Designing a nanobody against a DegP-like PDZ domain

The target is the PDZ domain of a probable periplasmic DegP-like serine endoprotease from Rhizobium meliloti.

Target sequence: SLIKDGTVSRGWLGVQIQPVTKDIAESLGLSEANGALVVEPQAGSPGEKAGIKNGDVVTALNGEPVKDPRDLARRVAALRPGSTAEVTLWRS

Starting nanobody: EVQLVESGGGVVQPGGSLRLSCVASRIDIDRHHMAWYRQTPGNQRDWLATITSTDNEFYADSVKGRFTVSRDNAKNTVYLQMNSLRPEDTALYYCRDITYYYWGQGTLVTVSS

The site on the target comprises helical residues D23, I24, E26, S27 and L28, strand residues Q18, L37, V38, V39, E40, G55 and W90, and loop residues G29, N54 and S92. Numbering runs sequentially along each chain and follows no antibody scheme. All structures and effects on binding here are computed predictions, not measurements. Each candidate is made from the best design so far, called the parent, and compared with it.

Problem: What happens when the nanobody is mutated from S to I at position 53, in CDR2?

Solution: The candidate is more likely to bind, by the model, and becomes the parent. Serine only grazes target S92, whereas the larger isoleucine rests against target N54. The added contact may outweigh the loss of a hydrogen bond from binder N56 to the target's S92 backbone.

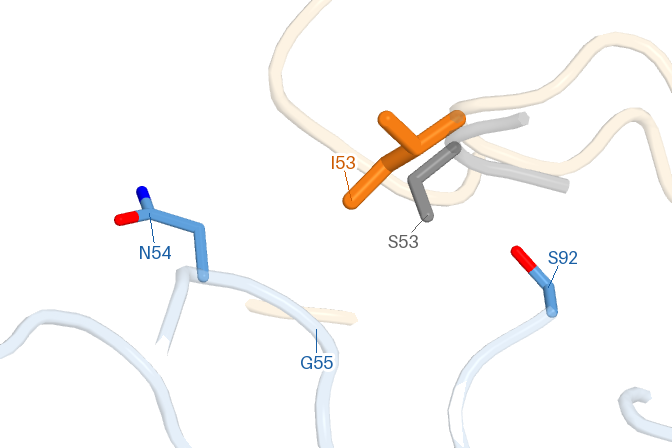
S to I at position 53, with the old side chain gray, the new one orange, and target N54, G55 and S92 blue. Here and below, any dashes link polar atoms that lie close in one sampled model; the description keeps to bonds found in a majority of the models.

Problem: What is the effect of F to L at position 58, in CDR2?

Solution: The mutation is predicted to strengthen binding and is carried forward. Both side chains lie against target L28, so the contacts leave the gain unexplained. Perhaps the smaller leucine fits this hydrophobic spot more comfortably than a rigid ring.

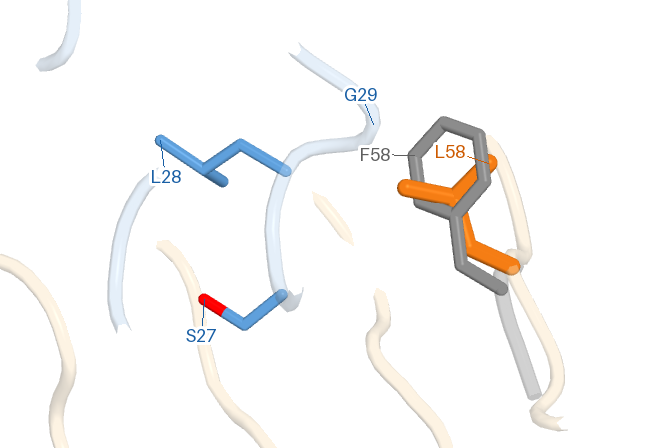
F to L at position 58, beside target S27, L28 and G29.

Problem: How does I to M at position 98, in CDR3, fare?

Solution: It is predicted to be severely damaging, and the parent stays. Isoleucine sits against target I24 and L28, while the methionine candidate cannot be placed reliably on the target. Both residues are hydrophobic, so the compact, branched shape of isoleucine may be what matters.

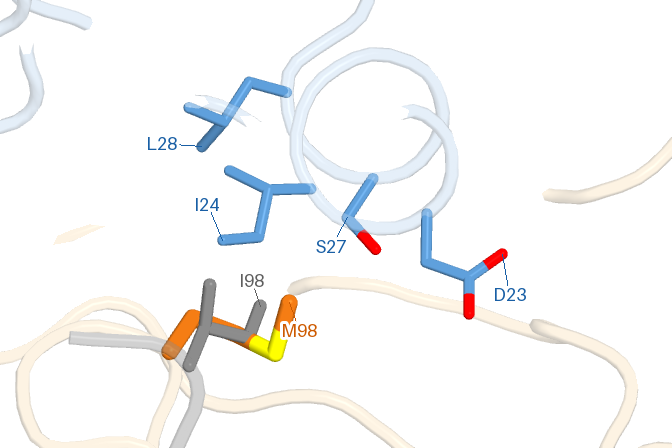
I to M at position 98, with target D23, I24, S27 and L28.

Problem: What does T to Y at position 99, in CDR3, do?

Solution: The predicted effect is strongly negative, so threonine remains. The backbone hydrogen bond to target Q18 survives, and tyrosine trades contact with target V39 for L37 and G55, adding a hydrogen bond to the G55 backbone. However, binder Y100 also loses contact with V39, suggesting that the bulky ring displaces its own loop.

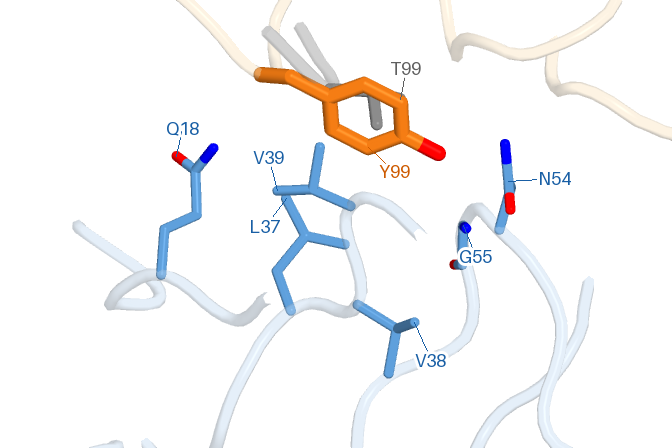
T to Y at position 99, among target Q18, L37, V38, V39, N54 and G55.

Problem: What follows from T to L at position 50, in CDR2?

Solution: By the model, this candidate is far less likely to bind, and it is dropped. Threonine forms a hydrogen bond with the backbone of target S27; with leucine, no dependable binding arrangement emerges. Losing the hydroxyl, adding bulk, or both could be responsible.

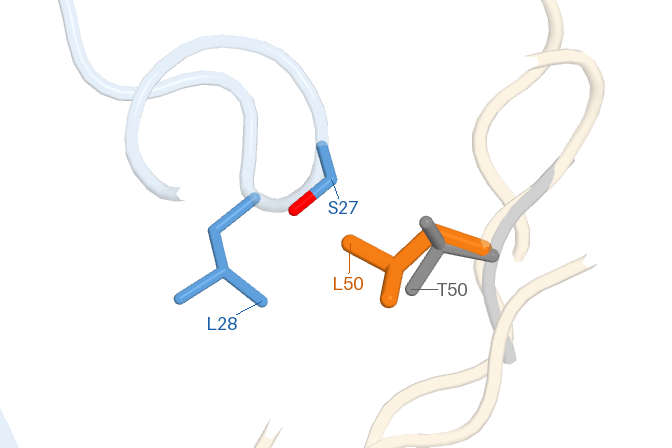
T to L at position 50, laid onto the parent's pose near target S27 and L28.

Problem: How do two CDR3 mutations, R to Y at position 96 and Y to T at position 100, act together?

Solution: The pair is predicted to weaken binding greatly and is discarded. Arginine's salt bridge with target D23 gives way to a tyrosine that only brushes target I24. At position 100, packing against target V39 dwindles to faint contact with Q18 and V39. Either loss could contribute, and this candidate cannot separate them.

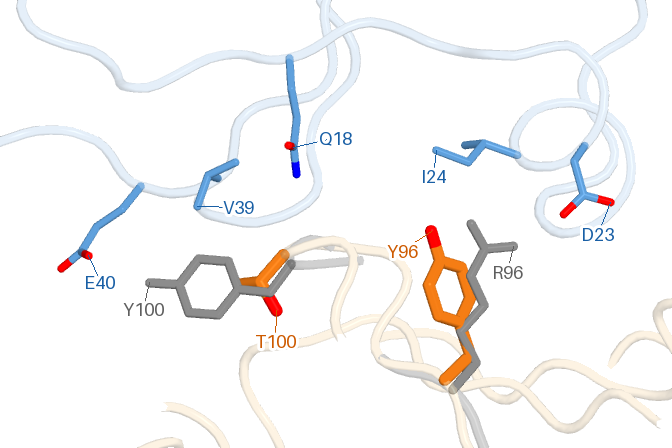
R to Y at position 96 and Y to T at position 100, with target Q18, D23, I24, V39 and E40.

Problem: What comes of H to A at position 33, in CDR1, with T to Q at position 52, in CDR2?

Solution: The predicted effect is large and negative, and neither is kept. Histidine lies against target L28 and G55 and hydrogen bonds to the G55 backbone, while alanine scarcely reaches L28. Glutamine exchanges threonine's packing and hydrogen bond with target S92 for a bond to the L28 backbone. Binder R31, I53 and T54 also lose interactions with target E40, N54 and S92, respectively, which suggests a wider shift.

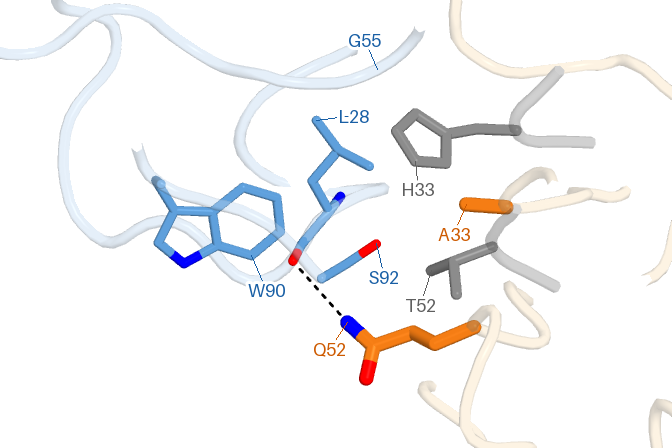
H to A at position 33 and T to Q at position 52, near target L28, G55, W90 and S92.

Problem: What about I to L at position 98, in CDR3?

Solution: Binding is predicted to weaken, so isoleucine stays. Leucine keeps the contacts with target I24 and L28 and adds S27, but binder framework residue Y37 loses its hydrogen bond and packing with target D23. Moving the side chain's branch point may alter how the helix sits against the nanobody.

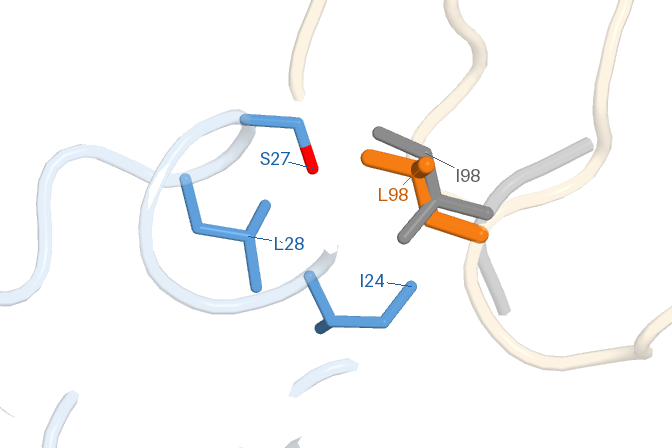
I to L at position 98, beside target I24, S27 and L28.

Problem: How does the design respond to H to L at position 33, in CDR1?

Solution: It becomes much less likely to bind, by the model, and the parent stands. Leucine still meets target G55 but loses L28 and cannot supply histidine's hydrogen bond. Binder T99 gains contacts with target L37 and N54, while binder R31, T52 and I53 lose interactions with target E40, S92 and N54. Hydrophobic bulk alone seems a poor substitute for the polar ring.

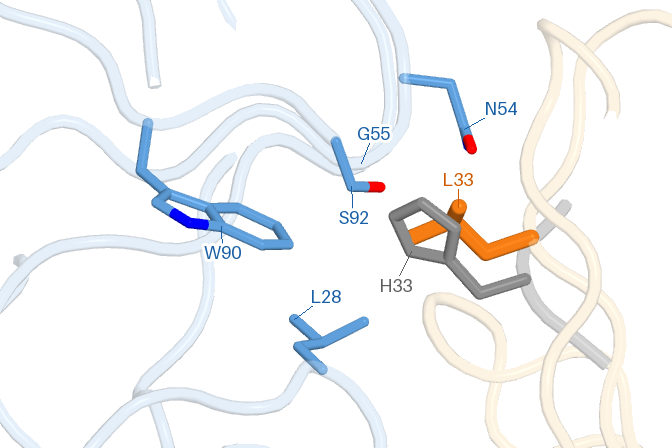
H to L at position 33, with target L28, N54, G55, W90 and S92.

Problem: What is the result of Y to M at position 100, in CDR3?

Solution: The mutation is predicted to be tolerated, with no clear gain, so the parent keeps tyrosine. Methionine lies against target V39 as tyrosine does, suggesting that this contact needs no aromatic ring.

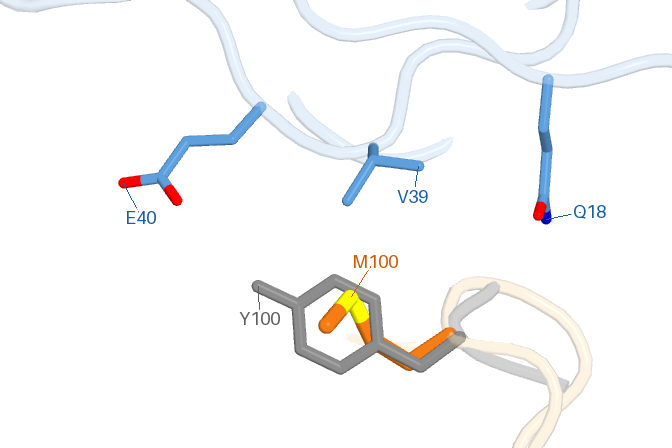
Y to M at position 100, near target Q18, V39 and E40.

Problem: What happens with T to L at position 99 and Y to N at position 101, both in CDR3?

Solution: Together they are predicted to be advantageous, and the candidate becomes the parent. Leucine preserves the backbone hydrogen bond to target Q18 and nestles against L37, N54 and G55 instead of V39. At position 101, tyrosine's contact with target Q18 disappears, and asparagine finds no lasting partner. Binder R31 swaps its salt bridge with target E40 for a hydrogen bond from its own backbone to target N54. Leucine's broader packing is a plausible benefit, but neither mutation can be credited alone.

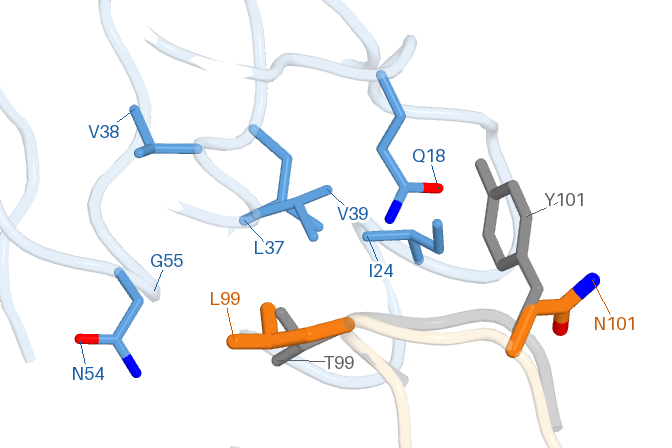
T to L at position 99 and Y to N at position 101, among target Q18, I24, L37, V39, N54 and G55.

Problem: What does H to S at position 33, in CDR1, do?

Solution: It is predicted to be highly damaging and is set aside. The model finds no convincing placement for the candidate. Serine is polar, but probably too short to reproduce histidine's packing against target L28 and G55 and its bond to the G55 backbone.

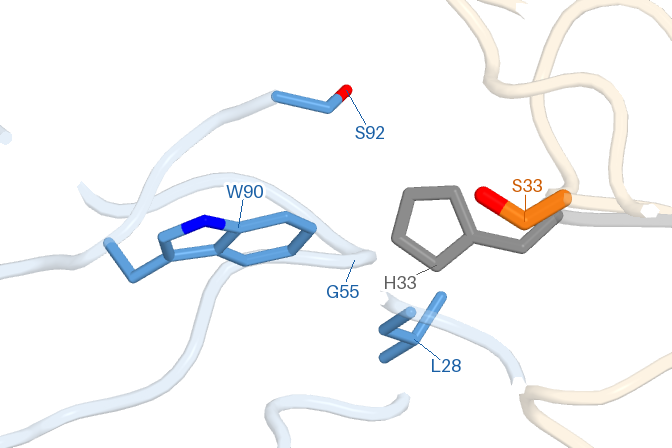
H to S at position 33, laid onto the parent's pose beside target L28, G55, W90 and S92.

Problem: How does CDR3 take R to K at position 96 together with Y to R at position 100?

Solution: The predicted effect is roughly neutral, and the parent is retained. Despite its positive charge, lysine loses the salt bridge with target D23 and merely skims I24. The new arginine maintains contact with target V39 and forms a salt bridge with E40, while the backbone of binder I98 gains a hydrogen bond to target Q18. These gains may offset the loss.

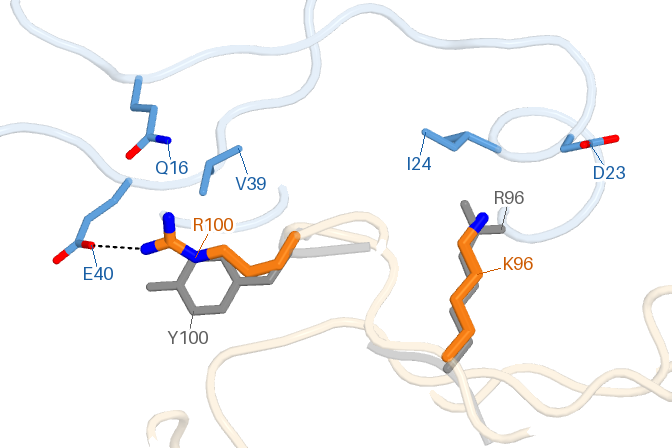
R to K at position 96 and Y to R at position 100, with target Q16, D23, I24, V39 and E40.

Problem: What is the effect of Y to V at position 100, in CDR3?

Solution: By the model, the candidate is about as likely to bind as the parent, which stays. Tyrosine's packing against target V39 shrinks to a light touch on Q18 and V39, and binder I98 again gains a backbone hydrogen bond to Q18. A large side chain appears dispensable here.

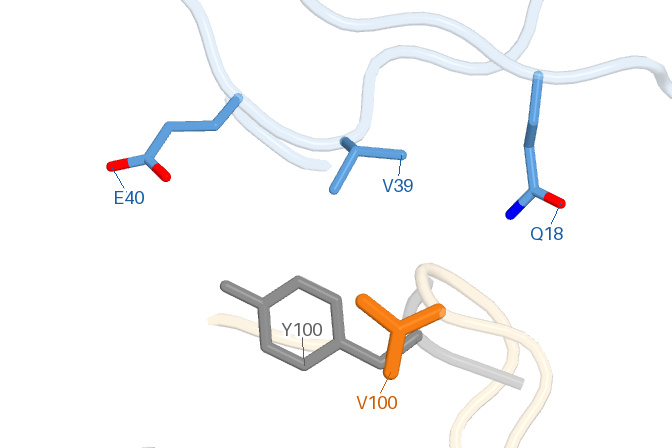
Y to V at position 100, beside target Q18, V39 and E40.

Problem: What follows from H to S at position 33, in CDR1, with L to T at position 99, in CDR3?

Solution: Binding is predicted to weaken sharply, and both are dropped. In the parent, these positions together contact target Q18, L28, L37, N54 and G55; the candidate's placement is too uncertain to interpret. Serine at position 33 has a similar predicted effect alone, so it may be enough to explain this one.

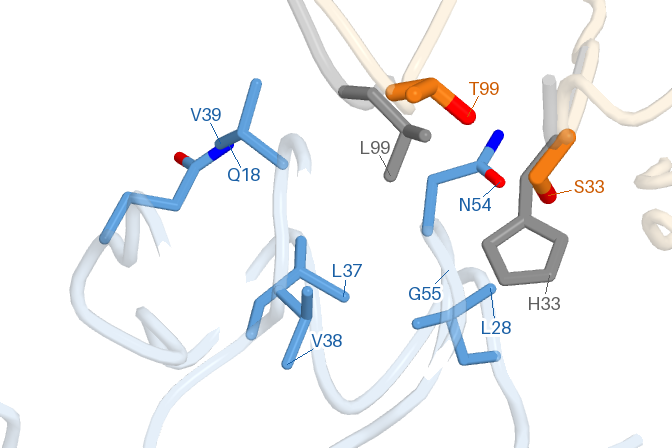
H to S at position 33 and L to T at position 99, laid onto the parent's pose near target Q18, L28, L37, V39, N54 and G55.

Problem: How does I to T at position 53, in CDR2, fare?

Solution: It is predicted to be tolerated but does not displace the parent. Isoleucine's packing against target N54 fades to marginal contact with N54 and S92, while binder R31 gains a hydrogen bond to N54. That bond may compensate, or the branched shape shared by threonine and isoleucine may suffice.

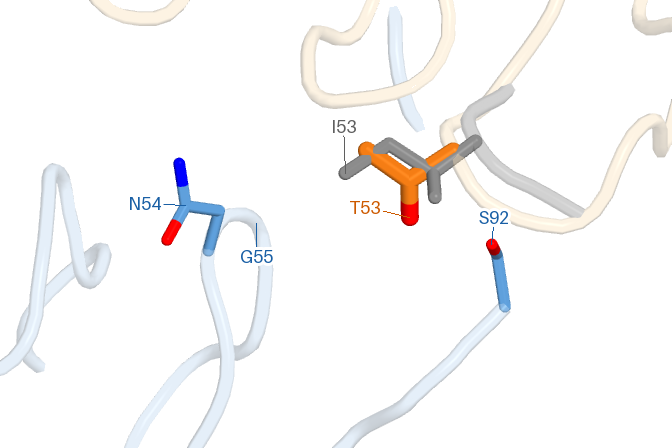
I to T at position 53, with target N54, G55 and S92.

Problem: What comes of I to Y at position 98, in CDR3?

Solution: The predicted effect is strongly negative, and isoleucine remains. Tyrosine leaves target I24 for S27 and L28, with a hydrogen bond to S27 and another from its backbone to Q18. Binder N101 also gains a bond to target Q18. These additions do not account for the outcome, though they may come at the cost of a close fit against I24.

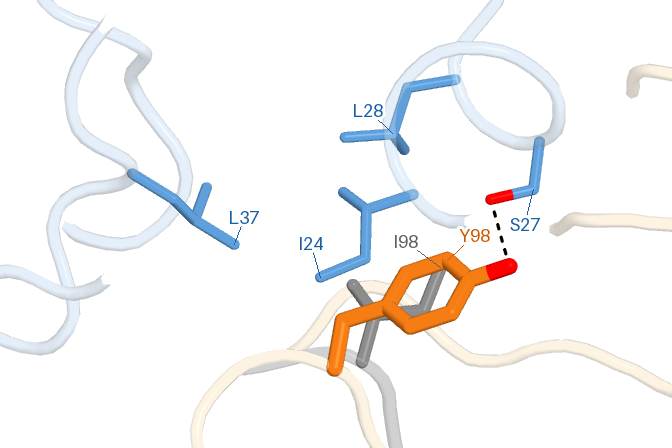
I to Y at position 98, near target I24, S27, L28 and L37.

Problem: What about L to Y at position 99, in CDR3?

Solution: This candidate is far less likely to bind, by the model, and is not kept. Tyrosine retains the contacts with target Q18, N54 and G55, trades L37 for V39, and hydrogen bonds to the G55 backbone. Binder R31 switches from target N54 back to E40, and binder T54 loses its packing against target S92. Once again, the ring may be unsettling other contacts.

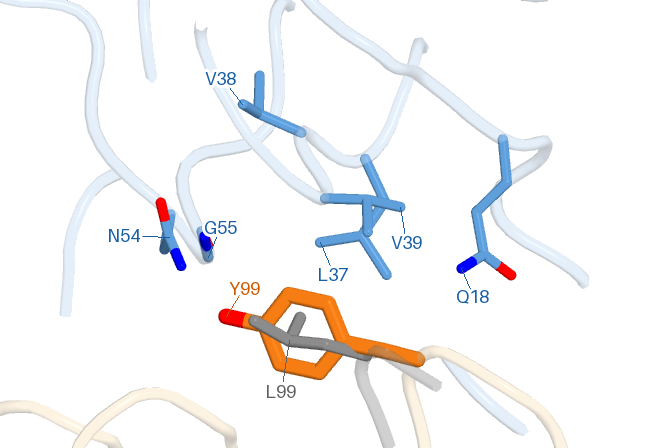
L to Y at position 99, among target Q18, L37, V38, V39, N54 and G55.

Problem: What happens with T to V at position 50 and T to I at position 54, both in CDR2?

Solution: The combination is predicted to be very damaging, and the parent stays. Valine touches target S27 but lacks threonine's hydrogen bond to its backbone. Isoleucine stays against target S92 but loses the bonds to its backbone and side chain, and binder R31 loses its backbone bond to target N54. The missing hydroxyls are a likely cause, although their separate shares are unknown.

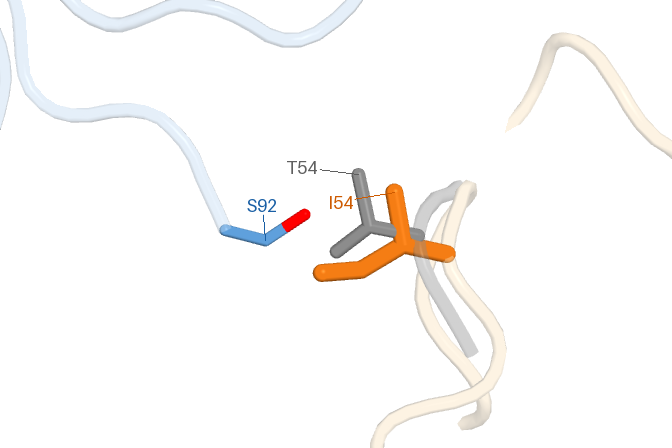
T to I at position 54, beside target S92.

The best design overall carries S to I at position 53, F to L at position 58, T to L at position 99 and Y to N at position 101. By the model, it is far more likely to bind than the starting nanobody, and its interface is predicted with confidence.

Final nanobody: EVQLVESGGGVVQPGGSLRLSCVASRIDIDRHHMAWYRQTPGNQRDWLATITITDNELYADSVKGRFTVSRDNAKNTVYLQMNSLRPEDTALYYCRDILYNYWGQGTLVTVSS

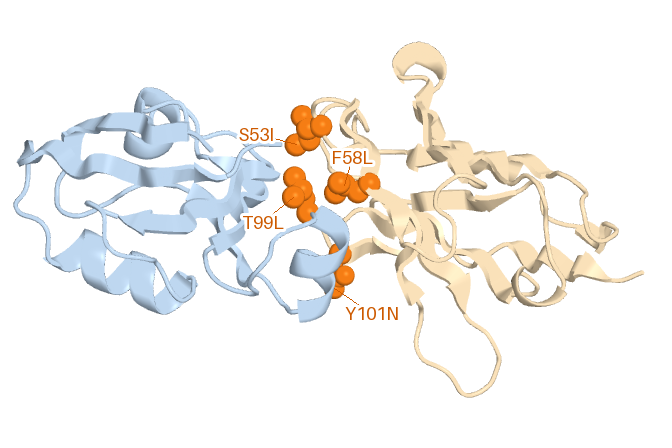
The whole final complex, with the target pale blue, the binder pale orange and side chains that differ from the start as orange spheres.

Along the target's helix, the predictions favor closely fitting aliphatic side chains: binder I98 against I24, in preference to methionine, leucine or tyrosine, and binder L58 against L28, in preference to phenylalanine. Around them, binder Y37 and R96 engage target D23, and binder W47 covers target E26 and S27.

They also favor polar groups that reach the target's backbone. Binder H33, which both packs and bonds at target G55, is preferred to alanine, leucine or serine. Binder T50, T52 and T54 offer small hydroxyl-bearing side chains to target S27 and S92, although the evidence for the latter two comes only from paired mutations.

Against target L37, N54 and G55, the favored binder residue is L99, in combination with N101. There is more freedom at binder position 53, which accepts isoleucine or threonine, and at position 100, which accepts tyrosine, methionine or valine. The predictions argue against replacing H33, stripping hydroxyls from the CDR2 threonines, or putting tyrosine at position 98 or 99, even when it adds hydrogen bonds.